# Reading an antibody interface with a TOBE domain-containing protein

The target is a TOBE domain-containing protein from Pseudomonadota: MKSSARNQFKGTVSAIHSGAVNDQIELDVDGLKLVAIITQGSTQELGLQVGAPAIALIKSSSIILVTEEGDVRFSARNRVKGTVDAIHTGAVNTEVAIALPGGGALTAIVTNQSCDSLGLAVGVPVTGLFKASSVIIGVPA

The starting antibody Fv, with heavy (HC) and light (LC) chains each numbered sequentially: VH: EVQLLESGGGLVQPGGSLRLSCAASGFTFSNYAMGWVRQAPGKGLEWVSSISSSGGNTYYADSVKGRFTISRDNSKNTLYLQMNSLRAEDTAVYYCAKNGEGSRTREFAYWGQGTLVTVSS VL: DIQMTQSPSSLSASVGDRVTITCRASQYIFDDLNWYQQKPGKAPKLLIYSATSLQSGVPSRFSGSGSGTDFTLTISSLQPEDFATYYCQQSKRVPATFGQGTKVEIK

Folding the sequences together gives this model.
Amino acid sequence: MKSSARNQFKGTVSAIHSGAVNDQIELDVDGLKLVAIITQGSTQELGLQVGAPAIALIKSSSIILVTEEGDVRFSARNRVKGTVDAIHTGAVNTEVAIALPGGGALTAIVTNQSCDSLGLAVGVPVTGLFKASSVIIGVPA
Amino acid sequence: EVQLLESGGGLVQPGGSLRLSCAASGFTFSNYAMGWVRQAPGKGLEWVSSISSSGGNTYYADSVKGRFTISRDNSKNTLYLQMNSLRAEDTAVYYCAKNGEGSRTREFAYWGQGTLVTVSS
Amino acid sequence: DIQMTQSPSSLSASVGDRVTITCRASQYIFDDLNWYQQKPGKAPKLLIYSATSLQSGVPSRFSGSGSGTDFTLTISSLQPEDFATYYCQQSKRVPATFGQGTKVEIK
Repeated sequence: MKSSARNQFKGTVSAIHSGAVNDQIELDVDGLKLVAIITQGSTQELGLQVGAPAIALIKSSSIILVTEEGDVRFSARNRVKGTVDAIHTGAVNTEVAIALPGGGALTAIVTNQSCDSLGLAVGVPVTGLFKASSVIIGVPA
Repeated sequence: EVQLLESGGGLVQPGGSLRLSCAASGFTFSNYAMGWVRQAPGKGLEWVSSISSSGGNTYYADSVKGRFTISRDNSKNTLYLQMNSLRAEDTAVYYCAKNGEGSRTREFAYWGQGTLVTVSS
Repeated sequence: DIQMTQSPSSLSASVGDRVTITCRASQYIFDDLNWYQQKPGKAPKLLIYSATSLQSGVPSRFSGSGSGTDFTLTISSLQPEDFATYYCQQSKRVPATFGQGTKVEIK
């Protein structure tokens, strides 16, 4: 499957926490835990079950990069740690490829100013933050 | 045109060391993950090691962990494999391989011609 | 680790035959399955990536199908240059693993 979303993670549903209107879906991607919040109707339509294969799509523009976490804790349920592997500078924005421990990658887009102020360079440890509601869940056809 | 040329293979005694090199051309080397795949005589393909485009992440088959070190010099467009504590079962043709897309480290779109390593007393 | 099992281990075929080779993964790998061709004394060559996508420069008689755990490489009309050994390989997770190979020989 091809998509305009730069981040596609293929994994297994590890938990479903049902709510009144929405469900929280946990996906295991080679040891990486991702969290999505989708409507209960979507859970049923997709037939999601613990142990089933699923795909998470995340837009690169939905990811906030943090280089020094310090004493701040974040409400974002997805906190993906990695190392900057490539930086591609455009006219106003910079695409950052982040290598993950499991061999995958996370791609984020930041402004050129943010790239400079964060001190992003190849080899720098970073954390990618994104909301569970920004994760789109798909299933193999 | 993508070109990969391995060198540094040869005959070595068990317990010995070799360093393999792979000269790359025809693409922007620093944008791609690279890997080493080996093939023992008359046998199938076995993944050995991969390295991210920056060199910041390295991955190894269990059979070589602690003995082999993958590295790259992006200024010289060269991939390396340092092989220490060699064993007879390391005897193989070693292929340098380029990943197909970006920093992905697991699929091998282009291959060199290989260099033979023979570990024998 | 994900084990990849190819079938058959070898086959004999004539020019013009339709040839199918199967590959089974021990775990669900979505479409992260690649096919390689290797001729004696030569390096492997990528034929198919992502289960069904044809690599640039590969003839259209090669096709891949399947998803999940069961995959097939098909050569629609075998040519003299297609006698080789074929390998599947999963690219879902480290360690990347290859099937044991299928040798396609002249009948």

All structures and binding outcomes here are computed predictions, not measurements.

## The acidic residues of CDR-L1

Round 1. Is LC Asp32Asn predicted to be deleterious to binding?

Result: Yes, severely. LC Asp32 packs against target Lys10 and forms a salt bridge with it, whereas the variant cannot be placed reliably on the target. Asparagine is similar in size but neutral, so the lost charge is the likely cause. The starting design remains the parent sequence.

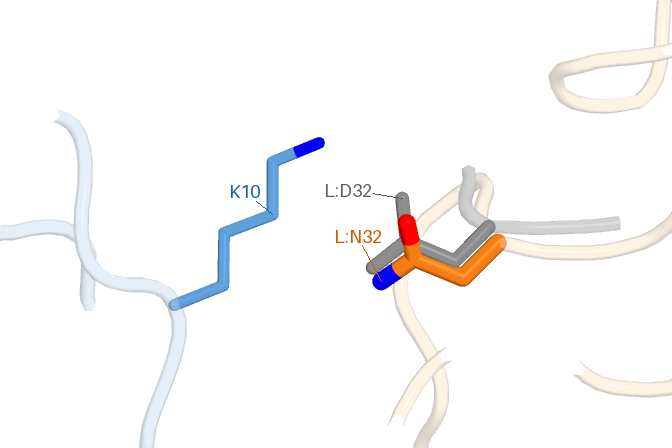
LC Asp32Asn beside target Lys10, with the old side chain gray, the new one orange and target residues blue. Here and below, any dashes link polar atoms that lie close in one sampled model; the discussion ignores those that don't recur across predictions.

Round 2. Would the LC Asp31Glu variant be expected to bind more weakly than the parent sequence, or more strongly?

Result: Probably neither. Both acids form a salt bridge with target Lys10, suggesting that this position has room for an extra methylene group. Asp31 stays.

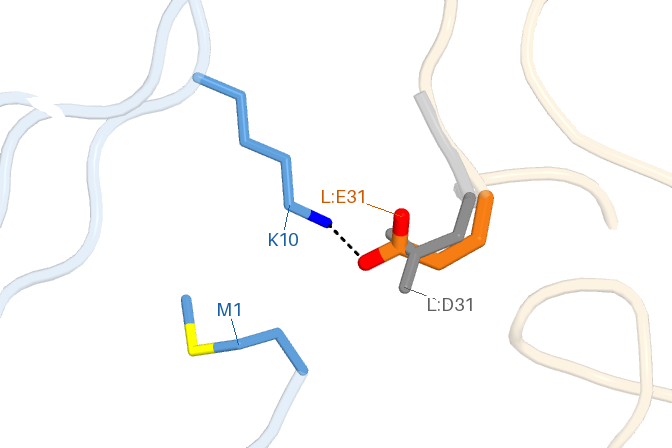
LC Asp31Glu with target Met1 and Lys10.

## The heavy-chain loops and the CDR-L1 hydrophobic patch

Round 3. Does HC Ser54Gly/Thr105Ile disrupt the modelled association with the target?

Result: No, association is promoted. In CDR-H2, Ser54 packs on target Asp85 and hydrogen-bonds to it through both side chain and backbone. Gly54 uses backbone alone, now also bonding to the backbone of Asp85. HC Gly55 and Gly56 gain backbone hydrogen bonds to Asp85, and HC Asn57 gains a bond to the target Leu100 backbone. In CDR-H3, Thr105 only grazes target Gly103, while Ile105 makes a backbone-to-backbone hydrogen bond with it.

Glycine may let the loop curl around the carboxylate, but neither mutation can be credited separately. Both enter the parent sequence.

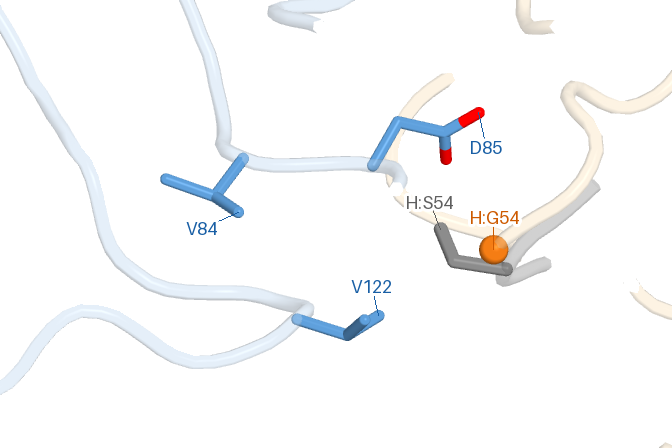
HC Ser54Gly with target Val84, Asp85 and Val122.

Round 4. Is LC Phe30Met, in CDR-L1, predicted to harm binding?

Result: Yes, greatly. Phe30 lies against target Lys10, Gly11, Pro53, Ala54, Ile55 and Pro140, and with methionine no dependable complex emerges. A flexible hydrophobic chain apparently cannot replace a broad, rigid ring on this patch. Phe30 is retained.

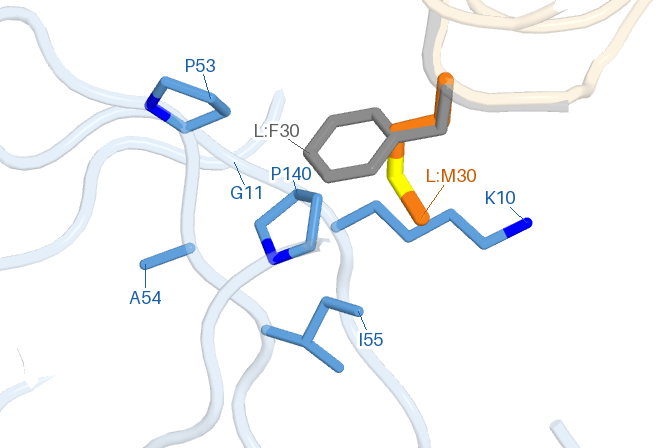
LC Phe30Met laid onto the earlier design's pose, with target Lys10, Gly11, Pro53, Ala54, Ile55 and Pro140.

Round 5. Would HC Gly54Tyr with LC Phe30Gln be expected to weaken binding or strengthen it?

Result: Weaken it, most likely by a wide margin. The binding geometry becomes uncertain, and neither mutation is kept. Tyrosine might crowd the turn where HC Gly54 bonds to target Asp85, while glutamine puts a polar amide on the largely nonpolar patch under LC Phe30. Given round 4, losing the ring could be enough, so the effect of Tyr54 is unresolved.

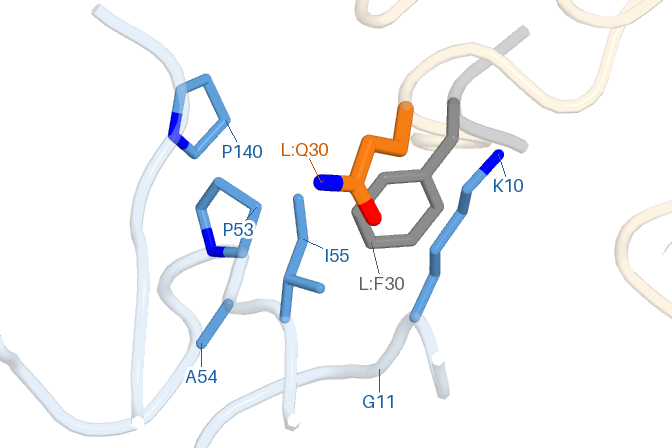
LC Phe30Gln with target Lys10, Gly11, Pro53, Ala54, Ile55 and Pro140.

## Around target Asp30, Lys10 and Asp85

Round 6. Does LC Arg93Asn, in CDR-L3, disrupt the predicted association?

Result: Yes, association is weakened. Arg93 packs against target Asp30, which the shorter asparagine hardly reaches in this model. Giving up that contact with nothing in return may explain the decline. The parent sequence is unchanged.

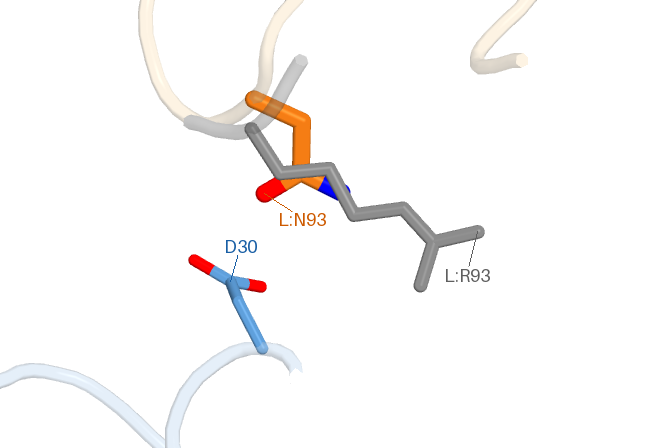
LC Arg93Asn beside target Asp30.

Round 7. Is LC Asp32Trp/Lys92Asn expected to be deleterious?

Result: Yes, highly, and the variant has no trustworthy placement. LC Asp32 forms a salt bridge with target Lys10. LC Lys92, in CDR-L3, packs on that lysine, hydrogen-bonds to its backbone and forms a salt bridge with target Asp30. The pair removes both charges and adds a bulky ring, so the cost cannot be divided between them. Both are dropped.

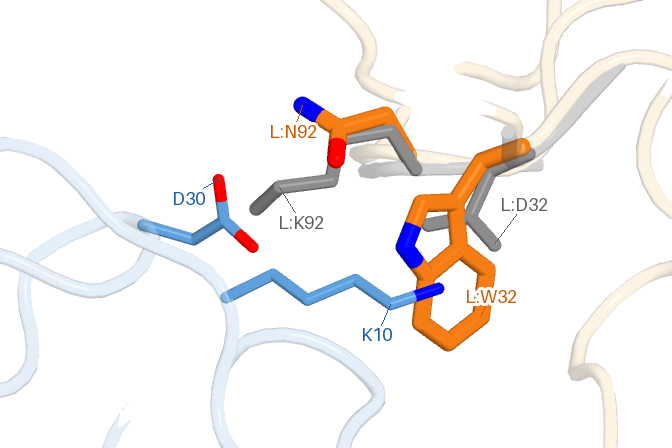
LC Asp32Trp/Lys92Asn laid onto the earlier design's pose, with target Lys10 and Asp30.

Round 8. Would HC Ser52Phe/Arg104Trp be predicted to bind more weakly or more strongly?

Result: Probably about equally. In CDR-H2, Phe52 trades serine's hydrogen bond to target Asp85 for packing on Asp85, Ala99 and Gly103. In CDR-H3, Arg104 rests on target Gly104 and Ala105, but Trp104 only on Ala105. HC Gly55 and Gly56 lose their bonds to Asp85, as does HC Asn57 to the target Leu100 backbone. The new packing may offset these losses. Neither mutation is adopted.

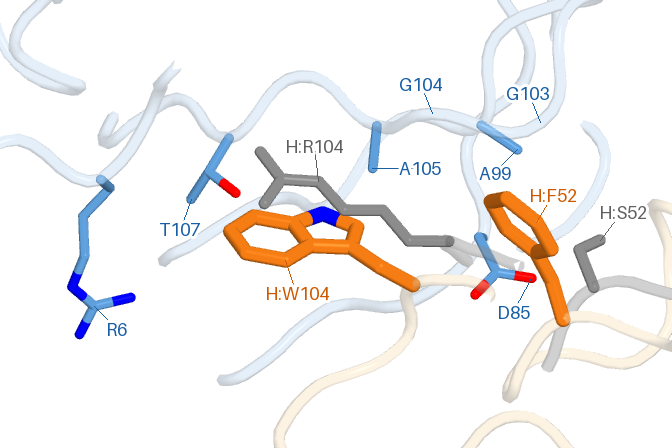
HC Ser52Phe/Arg104Trp with target Arg6, Asp85, Ala99, Gly103, Gly104, Ala105 and Thr107.

Round 9. Does LC Asp32Asn disrupt the modelled association when the parent sequence carries HC Gly54 and Ile105?

Result: Yes, drastically, as in round 1. Without the charge that pairs with target Lys10, the model again fails to settle on a binding mode. The heavy-chain changes do not compensate, and Asp32 stays.

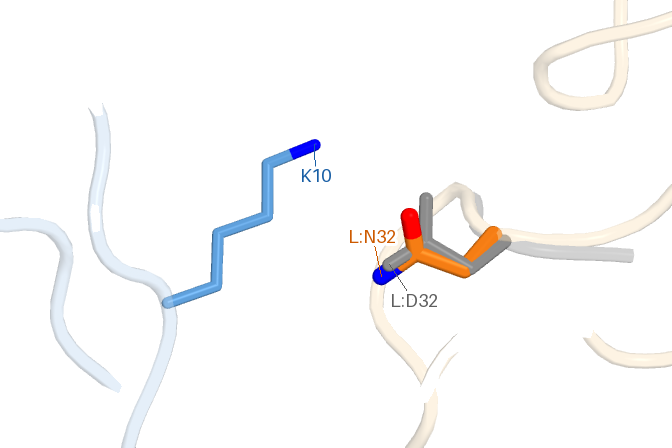
LC Asp32Asn beside target Lys10.

Round 10. Is LC Arg93Ser predicted to be deleterious?

Result: No, it is advantageous and joins the parent sequence. Arginine only packs on target Asp30, whereas serine hydrogen-bonds to it. Since the asparagine of round 6 makes no such bond, the gain probably reflects a well-placed donor more than the removal of arginine.

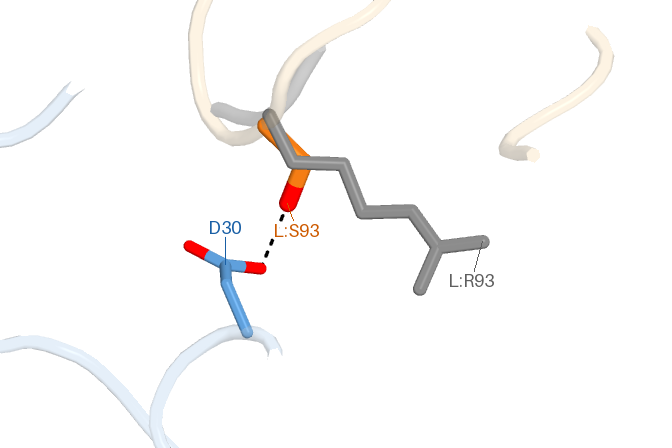
LC Arg93Ser beside target Asp30.

Round 11. Would HC Ser52Pro be expected to make binding weaker or stronger?

Result: Stronger, most likely, and it is carried forward. Proline packs on target Asp85 in place of serine's hydrogen bond. HC Asn57 and Ser103 stop packing on target Ala99, and Ser103 also loses a hydrogen bond to Asp85. These contacts do not explain the gain, though proline might stiffen CDR-H2 in a useful shape.

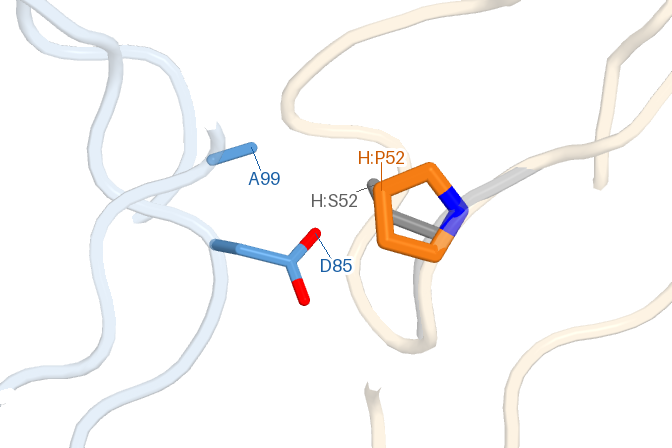
HC Ser52Pro with target Asp85 and Ala99.

## CDR-L3 and positions in CDR-L1 and CDR-H1

Round 12. Does LC Tyr28Met/Ser93Asn disrupt the predicted association?

Result: No, it is essentially unaffected. In CDR-L1, Tyr28 covers target Pro53 and Pro140, while methionine reaches only Pro53. Asn93 both packs on and hydrogen-bonds to target Asp30, unlike in round 6, so its fit seems to depend on its surroundings. HC Ser103 gains packing and a hydrogen bond with target Asp85, but HC Arg104 comes close to the like-charged target Lys10. Gains and losses may cancel, and the parent sequence stands.

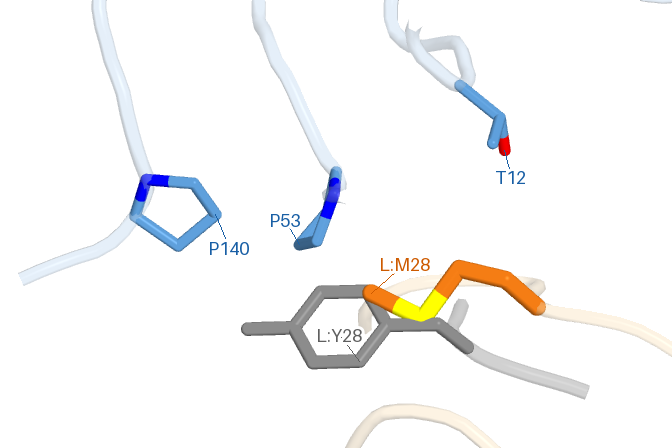
LC Tyr28Met with target Thr12, Pro53 and Pro140.

Round 13. Is HC Tyr32Ser with LC Lys92Asp expected to impair binding?

Result: Yes, profoundly; no credible arrangement is found, and both are discarded. HC Tyr32, in CDR-H1, has no consistent target contact. LC Lys92 engages target Lys10 and Asp30, and reversing its charge would replace the salt bridge to Asp30 with repulsion. That is the likelier cause, although an indirect role for the tyrosine cannot be excluded.

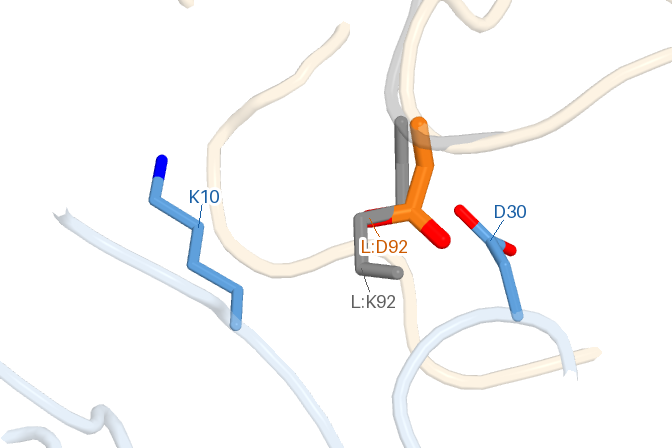
LC Lys92Asp with target Lys10 and Asp30.

## Along CDR-H2 and across to CDR-L1

Round 14. Would HC Ser53Gly be predicted to bind more weakly than the parent sequence, or more strongly?

Result: Probably neither. Ser53 hydrogen-bonds to target Asp85 through side chain and backbone, whereas glycine merely brushes it. The neighboring residues may hold Asp85 well enough to make these bonds dispensable. Ser53 stays.

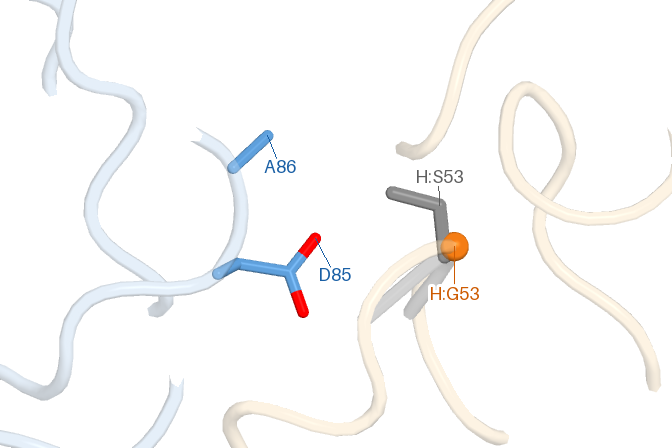
HC Ser53Gly with target Asp85 and Ala86.

Round 15. Does HC Tyr59Ser disrupt the modelled association?

Result: Yes, association suffers. Tyr59 hydrogen-bonds to the target Leu100 backbone and packs on Pro101 and Gly103, while serine makes no lasting contact. HC Pro52 moves from target Asp85 to Ala99, HC Asn57 gains packing and a hydrogen bond to the Ala99 backbone, and HC Gly55 and Gly56 release Asp85. The long aromatic side chain appears to keep the whole loop in position, and it is retained.

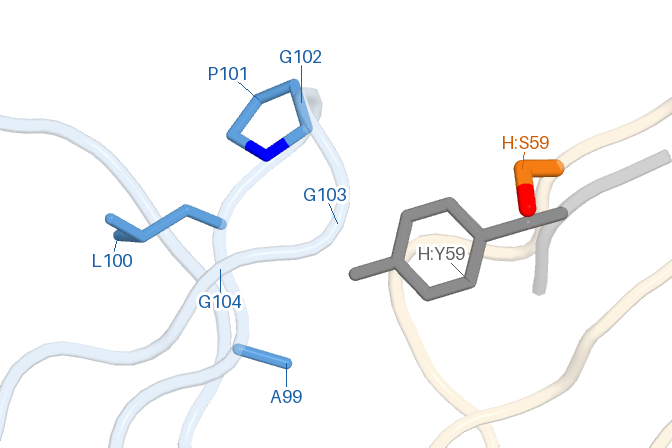
HC Tyr59Ser with target Ala99, Leu100, Pro101, Gly102, Gly103 and Gly104.

Round 16. Is HC Tyr59Ser with LC Phe30Gly predicted to be deleterious?

Result: Yes, very much so, and the complex is left poorly defined. The pair strips the aromatic rings from the target's Leu100 to Gly103 stretch and its Pro53 to Ile55 patch. Tyr59Ser alone costs less, so removing LC Phe30 probably adds substantially to the damage. Neither is kept.

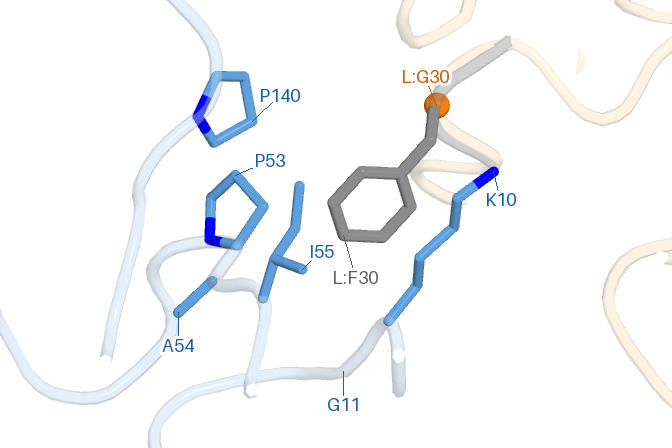
LC Phe30Gly laid onto the earlier design's pose, with target Lys10, Gly11, Pro53, Ala54, Ile55 and Pro140.

## What the target asks of a binder

The best design comes from round 11 and carries HC Ser52Pro/Ser54Gly/Thr105Ile and LC Arg93Ser. Its interface is confidently modelled, and it is predicted to bind far better than the starting design.

Its sequence is: VH: EVQLLESGGGLVQPGGSLRLSCAASGFTFSNYAMGWVRQAPGKGLEWVSSIPSGGGNTYYADSVKGRFTISRDNSKNTLYLQMNSLRAEDTAVYYCAKNGEGSRIREFAYWGQGTLVTVSS VL: DIQMTQSPSSLSASVGDRVTITCRASQYIFDDLNWYQQKPGKAPKLLIYSATSLQSGVPSRFSGSGSGTDFTLTISSLQPEDFATYYCQQSKSVPATFGQGTKVEIK

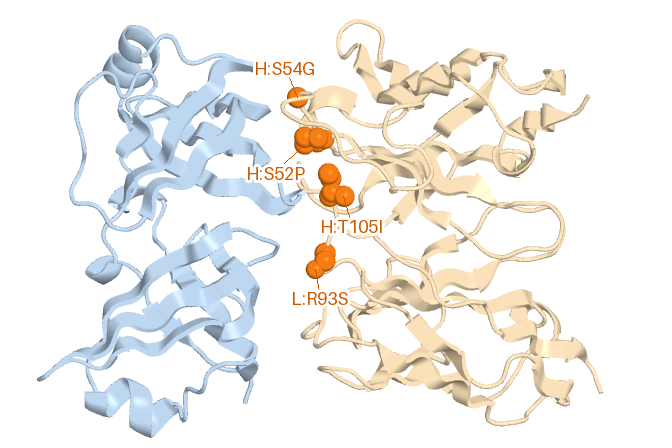
The whole final complex, with the target pale blue, the binder pale orange and side chains that differ from the start shown as orange spheres.

On the light chain, the predictions favor complementary charges beside an aromatic anchor. Target Lys10 calls for aspartate at LC 32 and is also met by either acid at LC 31. Target Asp30 suits lysine at LC 92, although that residue is only ever changed in pairs, and a hydrogen-bond donor such as serine at LC 93. The patch around target Pro53, Ala54, Ile55 and Pro140 favors phenylalanine at LC 30, with LC 28 apparently more forgiving.

On the heavy chain, the predictions favor a compact CDR-H2 turn, with Pro52 packing on target Asp85 and glycines 54 to 56 offering it backbone hydrogen bonds. The benefit of Gly54 is seen only together with Ile105, and Ser53 appears optional. HC Tyr59 supplies the reach and ring needed along target Leu100 to Gly103.

The predictions argue against neutralizing LC Asp32, replacing the ring of LC Phe30 or shortening HC Tyr59, and, less directly, against removing or reversing the charge of LC Lys92.